# Editing a minibinder against an NmrA-like domain-containing protein

The target is a bacterial NmrA-like domain-containing protein.

Target sequence: MSALSGLREVIVEAQTRLLEAAVSAGAPRFIPSDFAIDFTTLPPGSNRNLDLRREFKERVDRAPIAATSIMNGAFADMLTGVAPIILFKRRRILYWQDADQRMDFTTKDDVAAYTAAAALDPSTPRILRIAGDQVSARELAALMTDITGERFRLFRAGGLGLLGVLIKVARTVAPQPDEIYPPWQGMQYMYNMYSGLGAFRSLDNGRYPELRWTNARDVLTRH

Starting binder sequence: MFFDDLSSSEIVDRVLADRRERGRRSGVFFLIYSDPAGDPLLAVLIVSLLDDGRLHVAYVDADGRVFSATLTPDELRRRLDEIRAELRRA

The predicted pose of the binder on its target:
Amino acid sequence: MSALSGLREVIVEAQTRLLEAAVSAGAPRFIPSDFAIDFTTLPPGSNRNLDLRREFKERVDRAPIAATSIMNGAFADMLTGVAPIILFKRRRILYWQDADQRMDFTTKDDVAAYTAAAALDPSTPRILRIAGDQVSARELAALMTDITGERFRLFRAGGLGLLGVLIKVARTVAPQPDEIYPPWQGMQYMYNMYSGLGAFRSLDNGRYPELRWTNARDVLTRH
Amino acid sequence: MFFDDLSSSEIVDRVLADRRERGRRSGVFFLIYSDPAGDPLLAVLIVSLLDDGRLHVAYVDADGRVFSATLTPDELRRRLDEIRAELRRA
Repeated sequence: MSALSGLREVIVEAQTRLLEAAVSAGAPRFIPSDFAIDFTTLPPGSNRNLDLRREFKERVDRAPIAATSIMNGAFADMLTGVAPIILFKRRRILYWQDADQRMDFTTKDDVAAYTAAAALDPSTPRILRIAGDQVSARELAALMTDITGERFRLFRAGGLGLLGVLIKVARTVAPQPDEIYPPWQGMQYMYNMYSGLGAFRSLDNGRYPELRWTNARDVLTRH
Repeated sequence: MFFDDLSSSEIVDRVLADRRERGRRSGVFFLIYSDPAGDPLLAVLIVSLLDDGRLHVAYVDADGRVFSATLTPDELRRRLDEIRAELRRA
């Protein structure tokens, strides 16, 4: 199993060395460091960090070893962290393009629990897709209203066209090529999420029915 | 980084402080303005600090206002004041 983060040197080159060692040692299966939104359904070039994961997936698929990727959507920590989704003081849910676009969220703990179960499973498929919750901005507004008793309203930041322009400008002005998460990289993740192209159509949560899932209400209530 | 309903001077001060504290040359700042009805409007300010103390700046907002320029901090403050004044008249 690999749980690395970084740029090309880590995601592609170091993981390739780990993959080669696993093949040489006769390991029965490799779990790459994917833990992301589904980059297999996103346009190439739309997200630098996910393009690196796509490149490594191609190397894994050519290697003589079984592999399992776990795709978890966004980490649910984004709902209460620095990501500009819920503006608690303004009581607004900030969104791009479409307030009804559902996005996949999973807590880090639930990803870890699922990964542990998958590691013990002798016959996992190539890709497992999981989500603790699938929610839209409109659903988050209703949820926050219910939790707090105060009305949360929607705040449309703009369309994906505008966000795309902002990404191009940010890459030109603030490229920071050695940063794992330069400002434009976070904007690319937002673009991917609000586009709906990486949204899971079906979930593999039920593969391990003993596991419990933390939904958006659980995350936001604890906040 | 989100700057909610700050004055132009506060925005510039926070941008300069963020550059000093983080040690990074460039940053992306989300500005939330209020229109006369109290509704929020998003703008994005993208800033690179140059060696001479000037700022390479790109600005975009949801109403389609755009500029890109190399500005002193005072020039940036004045441009943001002009934008804020336009928002109040809309």

All structures and changes in binding described here are predicted, not measured.

## Step 1: D4W and F30L

Does the binder bind the target better with D4W and F30L?

Prediction: No, worse. In the starting design, the binder's loop residue Asp4 forms a salt bridge with target Arg90, and its first-strand Phe30 rests against target Met187. The variant has no reliable placement on the target. Losing the charge, the aromatic ring or both could be responsible. The starting design remains the current lead.

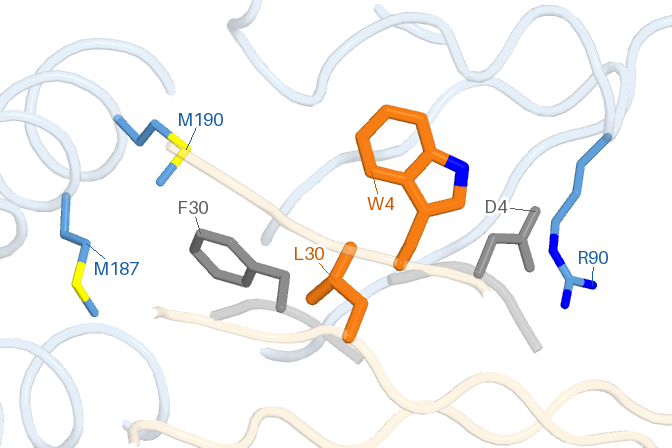
D4W and F30L are overlaid on the earlier pose near target Arg90, Met187 and Met190, with old side chains gray, new ones orange and target residues blue. The close-ups each come from a single predicted structure, whose polar contacts are dashed; the description keeps to bonds found in a majority of the models.

## Step 2: S26P

Which verdict describes the binding consequence of S26P?

Prediction: Decline. Binder Ser26 sits in a loop against target Ala174 and makes a backbone hydrogen bond to target Gln176. With proline, no convincing complex emerges. Proline restricts the backbone and lacks an amide hydrogen, so it may disturb this arrangement. The edit is dropped.

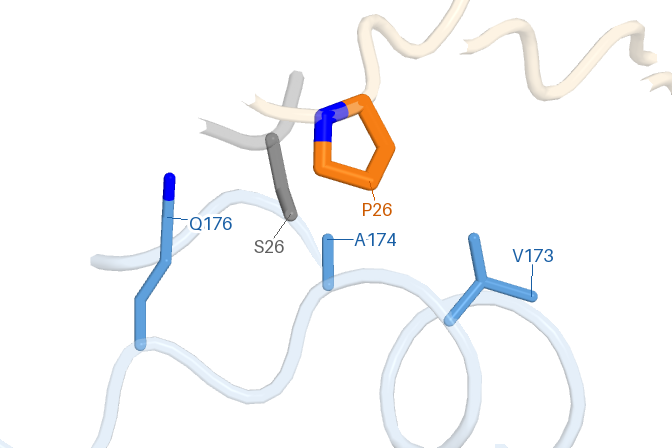
S26P is shown with target Val173, Ala174 and Gln176.

## Step 3: I46V

Does the I46V variant outperform the current lead at binding?

Prediction: No, it underperforms. Ile46, on the binder's second strand, meets Val169 and Val173 on a target helix. Valine is only one carbon smaller, yet the binder's position becomes uncertain, suggesting that this hydrophobic patch needs isoleucine's reach. Ile46 stays.

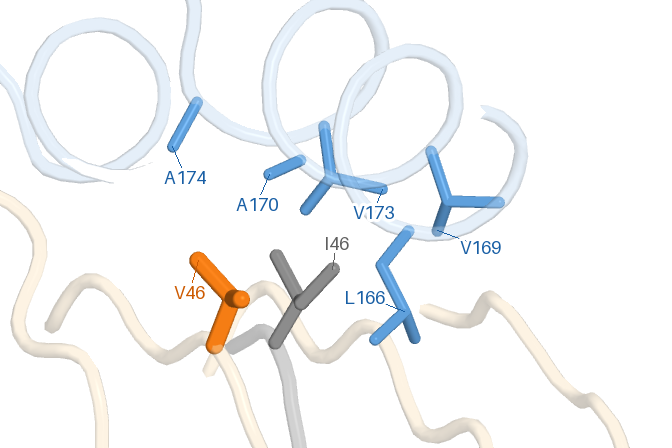
I46V appears among target Leu166, Val169, Ala170, Val173 and Ala174.

## Step 4: L42V and A58S

In which direction do L42V and A58S shift affinity for the target?

Prediction: Downward; affinity likely drops. The binder's second-strand Leu42 contacts target Trp96, Phe155 and Ala157, while its third-strand Ala58 only grazes target Val169. The variant cannot be placed with confidence. Both edits reduce hydrophobic surface, a plausible cause, but their effects cannot be separated. Neither is kept.

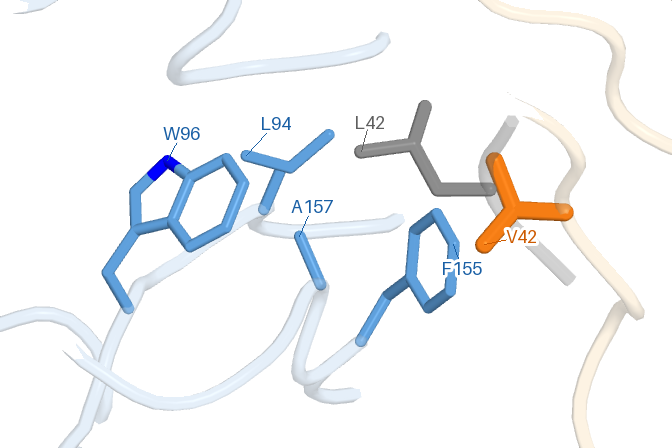
L42V is shown near target Leu94, Trp96, Phe155 and Ala157.

## Step 5: S26P and L50G

Is binding better with S26P and L50G together?

Prediction: No, worse. Proline again replaces the binder serine that meets target Ala174 and Gln176, whereas Leu50, on the binder's second strand, has no lasting target contact. No dependable binding arrangement appears. S26P is unfavorable alone and may suffice to explain this, leaving glycine's effect unknown. Both edits are discarded.

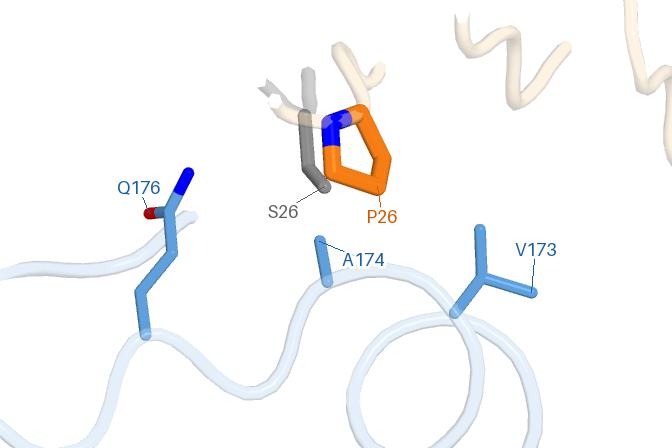
S26P in this variant is drawn beside target Val173, Ala174 and Gln176.

## Step 6: I32Y and A58M

What do I32Y and A58M mean for binding?

Prediction: Decline. Ile32, on the binder's first strand, nestles among target Leu87, Arg90 and Phe155, and binder Ala58 lies just within reach of target Val169. Both replacements are bulkier and might crowd the interface, although the variant's placement is too uncertain to show this. The current lead is unchanged.

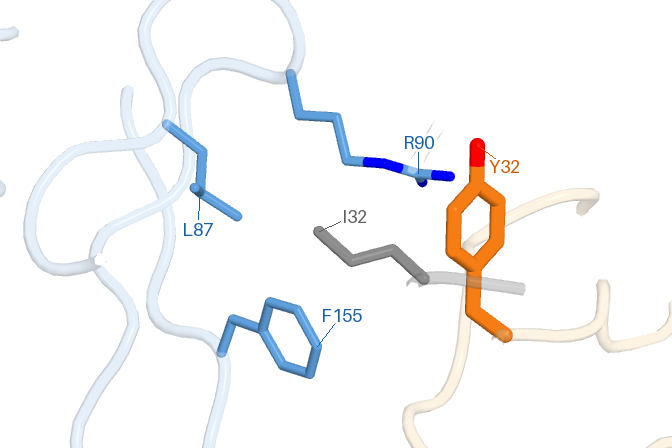
I32Y is superimposed on the earlier pose with target Leu87, Arg90 and Phe155.

## Step 7: R24E and D39L

Does the variant with R24E and D39L outperform the current lead?

Prediction: No, they perform alike. Both positions are in binder loops, and neither Arg24 nor Glu24 holds a steady target contact. Leu39 gives up Asp39's salt bridge to target Arg92 and finds no new partner, while binder Phe30 gains contact with target Pro84. The bridge seems dispensable here, or its loss is offset. Neither edit carries forward.

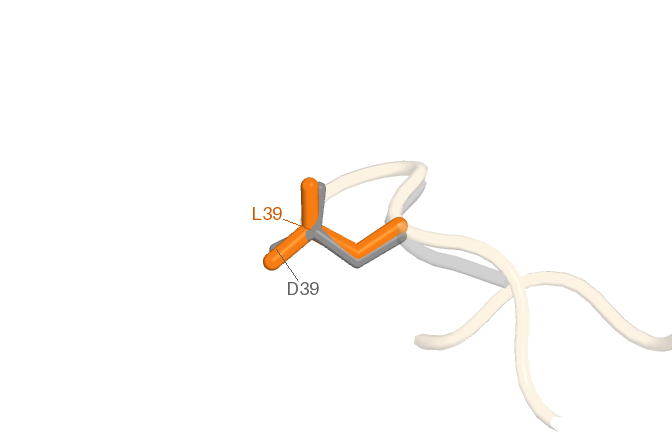
D39L is shown with the old binder laid onto the new pose and no target residue close enough to draw.

## Step 8: V28M and F30V

Which way do V28M and F30V move affinity?

Prediction: Downward; affinity likely falls. On the binder's first strand, Val28 touches target Pro183 and Phe30 touches target Met187. The edited binder finds no clear seat on the target. Both variants that shrink Phe30 fare worse, hinting that its ring matters, but each includes another edit. Val28 and Phe30 are retained.

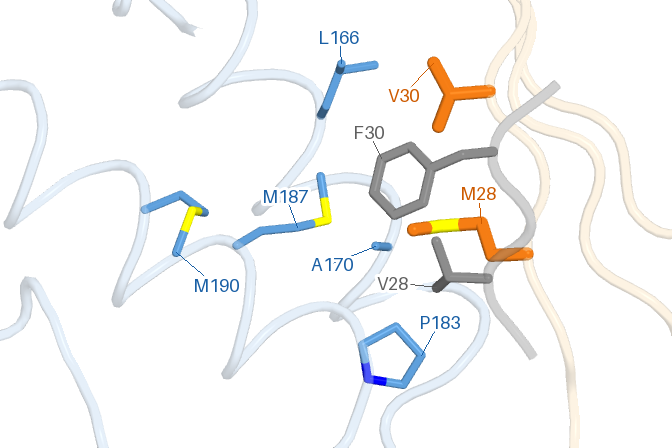
V28M and F30V appear with target Leu166, Ala170, Pro183, Met187 and Met190.

## Step 9: P40W

Does P40W help the binder bind the target?

Prediction: No, binding is worse. The binder's loop residue Pro40 lies against target Arg92 and Phe155. With tryptophan, the modelled complex is unreliable. The large ring system may be hard to accommodate, or it may reshape the loop. The edit is set aside.

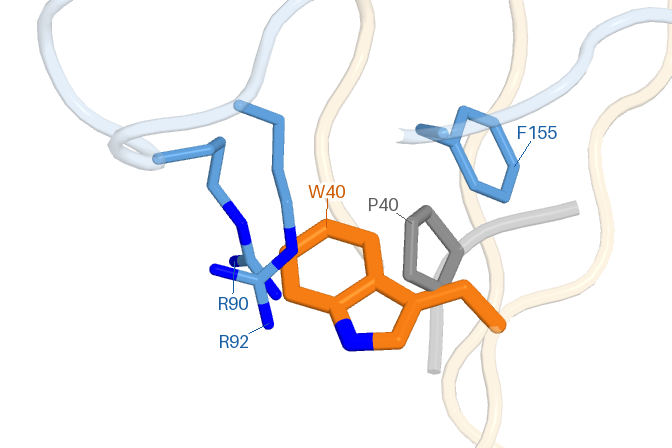
P40W is shown beside target Arg90, Arg92 and Phe155.

## Step 10: V60I

What verdict sums up the effect of V60I on binding?

Prediction: Decline. Val60, on the binder's third strand, contacts target Leu166. Isoleucine keeps the branched, hydrophobic character, but leaves the binding geometry unresolved. There may be little room for its extra carbon. Val60 stays.

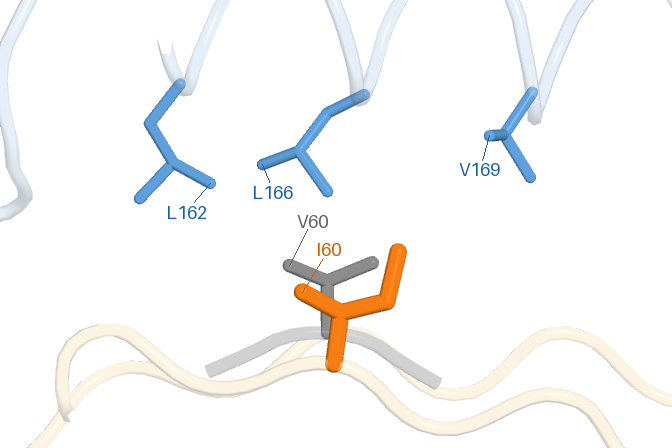
V60I is drawn with target Leu162, Leu166 and Val169.

## Step 11: D4S

Does the D4S variant outdo the current lead at binding?

Prediction: No, they perform alike. Binder Ser4 only brushes target Leu87, and the salt bridge to target Arg90 is gone. The binder also loses its Ser34 hydrogen bond to target Arg90 and its Asp39 salt bridge to target Arg92. Meanwhile, binder Met1 meets target Val82, and binder Ser26 gains a hydrogen bond to target Gln176. These changes may balance, and the Asp4 bridge appears inessential. D4S is not adopted.

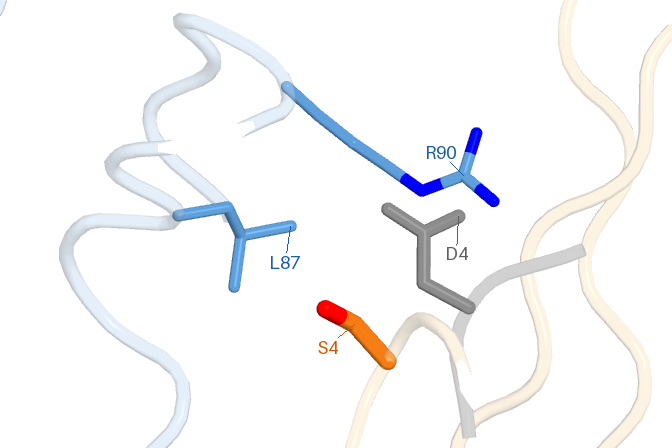
D4S is shown near target Leu87 and Arg90.

## Step 12: G38Y and H56I

In which direction does affinity move with G38Y and H56I?

Prediction: Downward; affinity likely drops. The binder's loop residue Gly38 scarcely reaches target Arg92, and its third-strand His56 has no consistent target partner. The variant yields no trustworthy complex, and these sparse contacts do not explain why. The loop might need glycine's flexibility, but either edit could be responsible. The starting design is still the current lead.

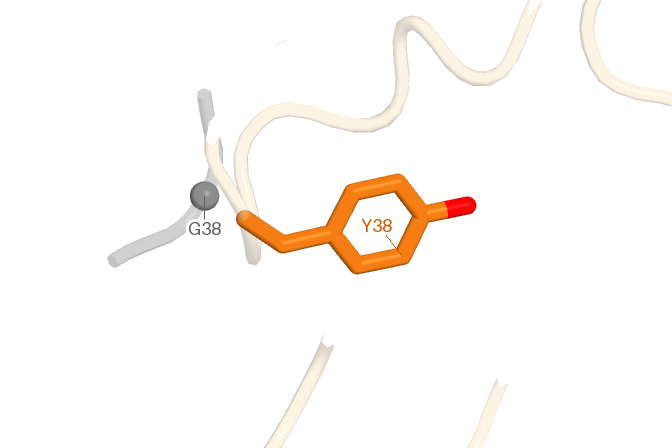
G38Y is shown with no target residue near enough to include.

## Step 13: Y33V and H56R

Does the binder bind the target better with Y33V and H56R?

Prediction: Yes, far better. Unlike histidine, binder Arg56 hydrogen-bonds to the backbone of target Thr172 and rests against target Val173. Arginine seems well suited to this helix end, with a long stem for packing and a tip that donates hydrogen bonds. On the binder's first strand, Val33 loses Tyr33's faint contact with target Arg90.

Elsewhere, binder Phe2 trades target Pro84 for Arg90, binder Phe30 picks up that proline, and binder Ser26 gains a hydrogen bond to target Gln176. Binder Asp4 loses both its packing and its salt bridge with target Arg90. The new arginine contacts are an appealing explanation, but neither edit is tested alone. Both carry forward into the current lead.

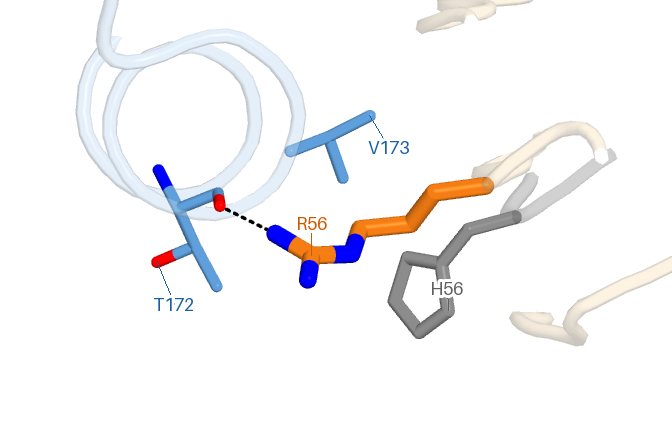
H56R is shown with target Thr172 and Val173.

## Step 14: S34E

What change in binding follows from S34E?

Prediction: None. In the current lead, first-strand Ser34 has no stable target contact. Glutamate forms salt bridges with target Arg90 and Arg92, while binder Phe30 gains target Leu94 and binder Phe2 loses target Arg90. The cost of stripping water from charged groups, together with the lost contact, may roughly cancel the gains. The edit is not kept.

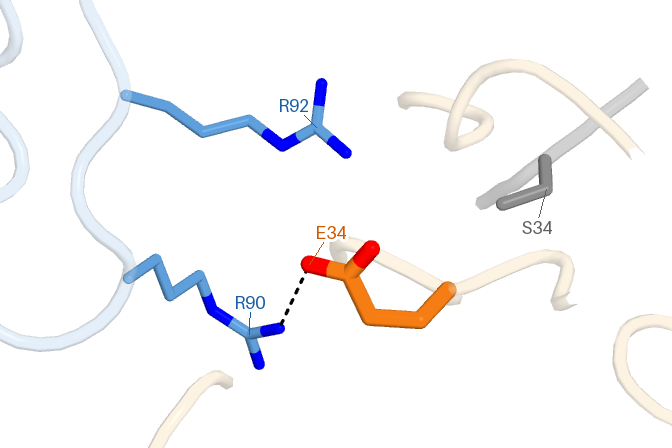
S34E appears with target Arg90 and Arg92, the old binder overlaid on the new pose.

## Step 15: L41F and L42V

Does the variant with L41F and L42V outperform the current lead?

Prediction: No, it underperforms by a wide margin. Binder loop position 41 only skims target Phe155, whether it holds leucine or phenylalanine. Binder Val42 keeps Leu42's contacts with target Phe155 and Ala157 but no longer reaches Trp96, and binder Phe2 loses target Leu87. Both variants containing L42V fare worse, suggesting that valine fits poorly, though neither isolates it. Both edits are rejected.

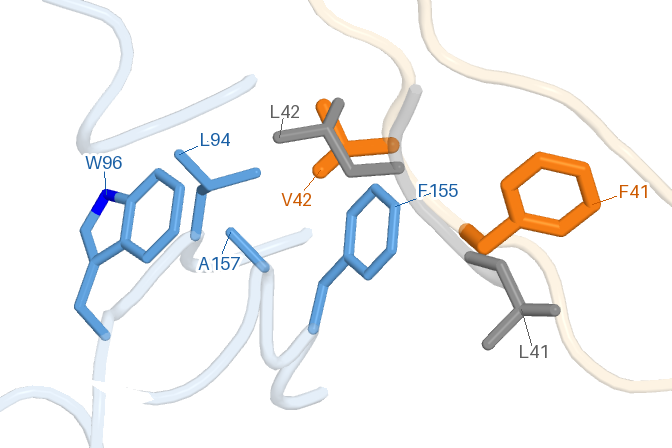
L42V and L41F are drawn with target Leu94, Trp96, Phe155 and Ala157.

## Step 16: P40D

Which way does P40D shift affinity for the target?

Prediction: Upward; affinity likely rises. Where binder Pro40 rests on target Arg92 and Phe155, Asp40 makes only glancing contact with Phe155, and the binder shifts on the target. Binder Val28 gains target Ala174, and binder Phe30 exchanges target Pro84 for Ala170 and Pro183. Binder Ser26 loses its hydrogen bond to target Gln176, and binder Leu42 leaves target Trp96, so that contact appears inessential.

The benefit may come from this repositioning. A small acidic residue may also suit the nearby target arginines in a way that bulky tryptophan does not, although Asp40 itself forms no salt bridge. P40D joins the current lead.

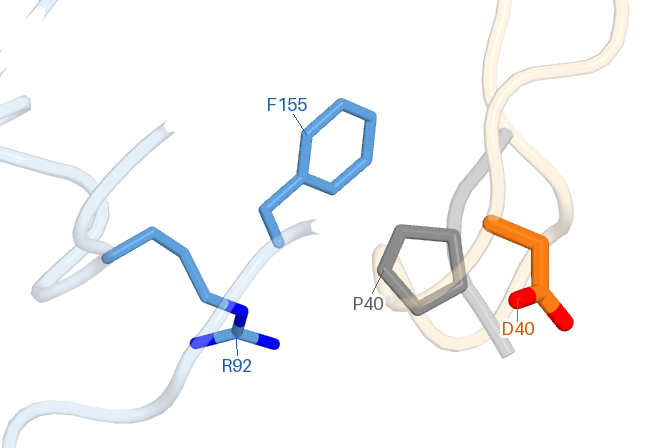
P40D is shown beside target Arg92 and Phe155.

## The design with Y33V, P40D and H56R

The best design overall carries Y33V, P40D and H56R. It has a confidently modelled interface and is predicted to bind far better than the starting design.

Final binder sequence: MFFDDLSSSEIVDRVLADRRERGRRSGVFFLIVSDPAGDDLLAVLIVSLLDDGRLRVAYVDADGRVFSATLTPDELRRRLDEIRAELRRA

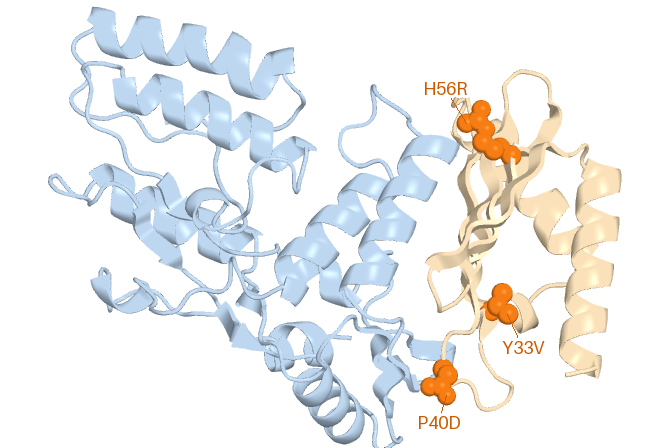
The whole final complex shows the target in pale blue and the binder in pale orange, with the side chains changed by Y33V, P40D and H56R as orange spheres.

## What this target wants from a binder

The predictions favor a hydrophobic sheet face with closely fitted side chains. Binder Val44, Ile46, Val60 and Val66 cover the target helix bearing Leu166, Val169 and Val173, while binder Val28 and Phe30 together meet target Ala170, Ala174, Pro183 and Met187. Binder Phe2, Ile32, Ser34 and Leu41 gather around target Phe155.

Polar contacts flank this face. The favored design has arginine at position 56, introduced together with Val33, hydrogen-bonding to the target backbone at Thr172 and Val173; binder Ser48 also bonds to the latter. Its loops are acidic: binder Asp5 pairs with target Arg90, and binder Asp39 with target Arg92 and Arg153. Binder Ala37 and Gly38 add backbone hydrogen bonds to target Arg92, and aspartate is preferred at binder position 40.

In the binder, the predictions argue against proline at 26, tryptophan at 40, trimming Ile46 to valine and enlarging Val60 to isoleucine. Less certainly, because the edits come in pairs, they discourage shrinking Phe30 or Leu42. Variants that gain or lose salt bridges can perform much like the design they come from, so the predictions favor close packing and backbone hydrogen bonds over simply adding charge pairs.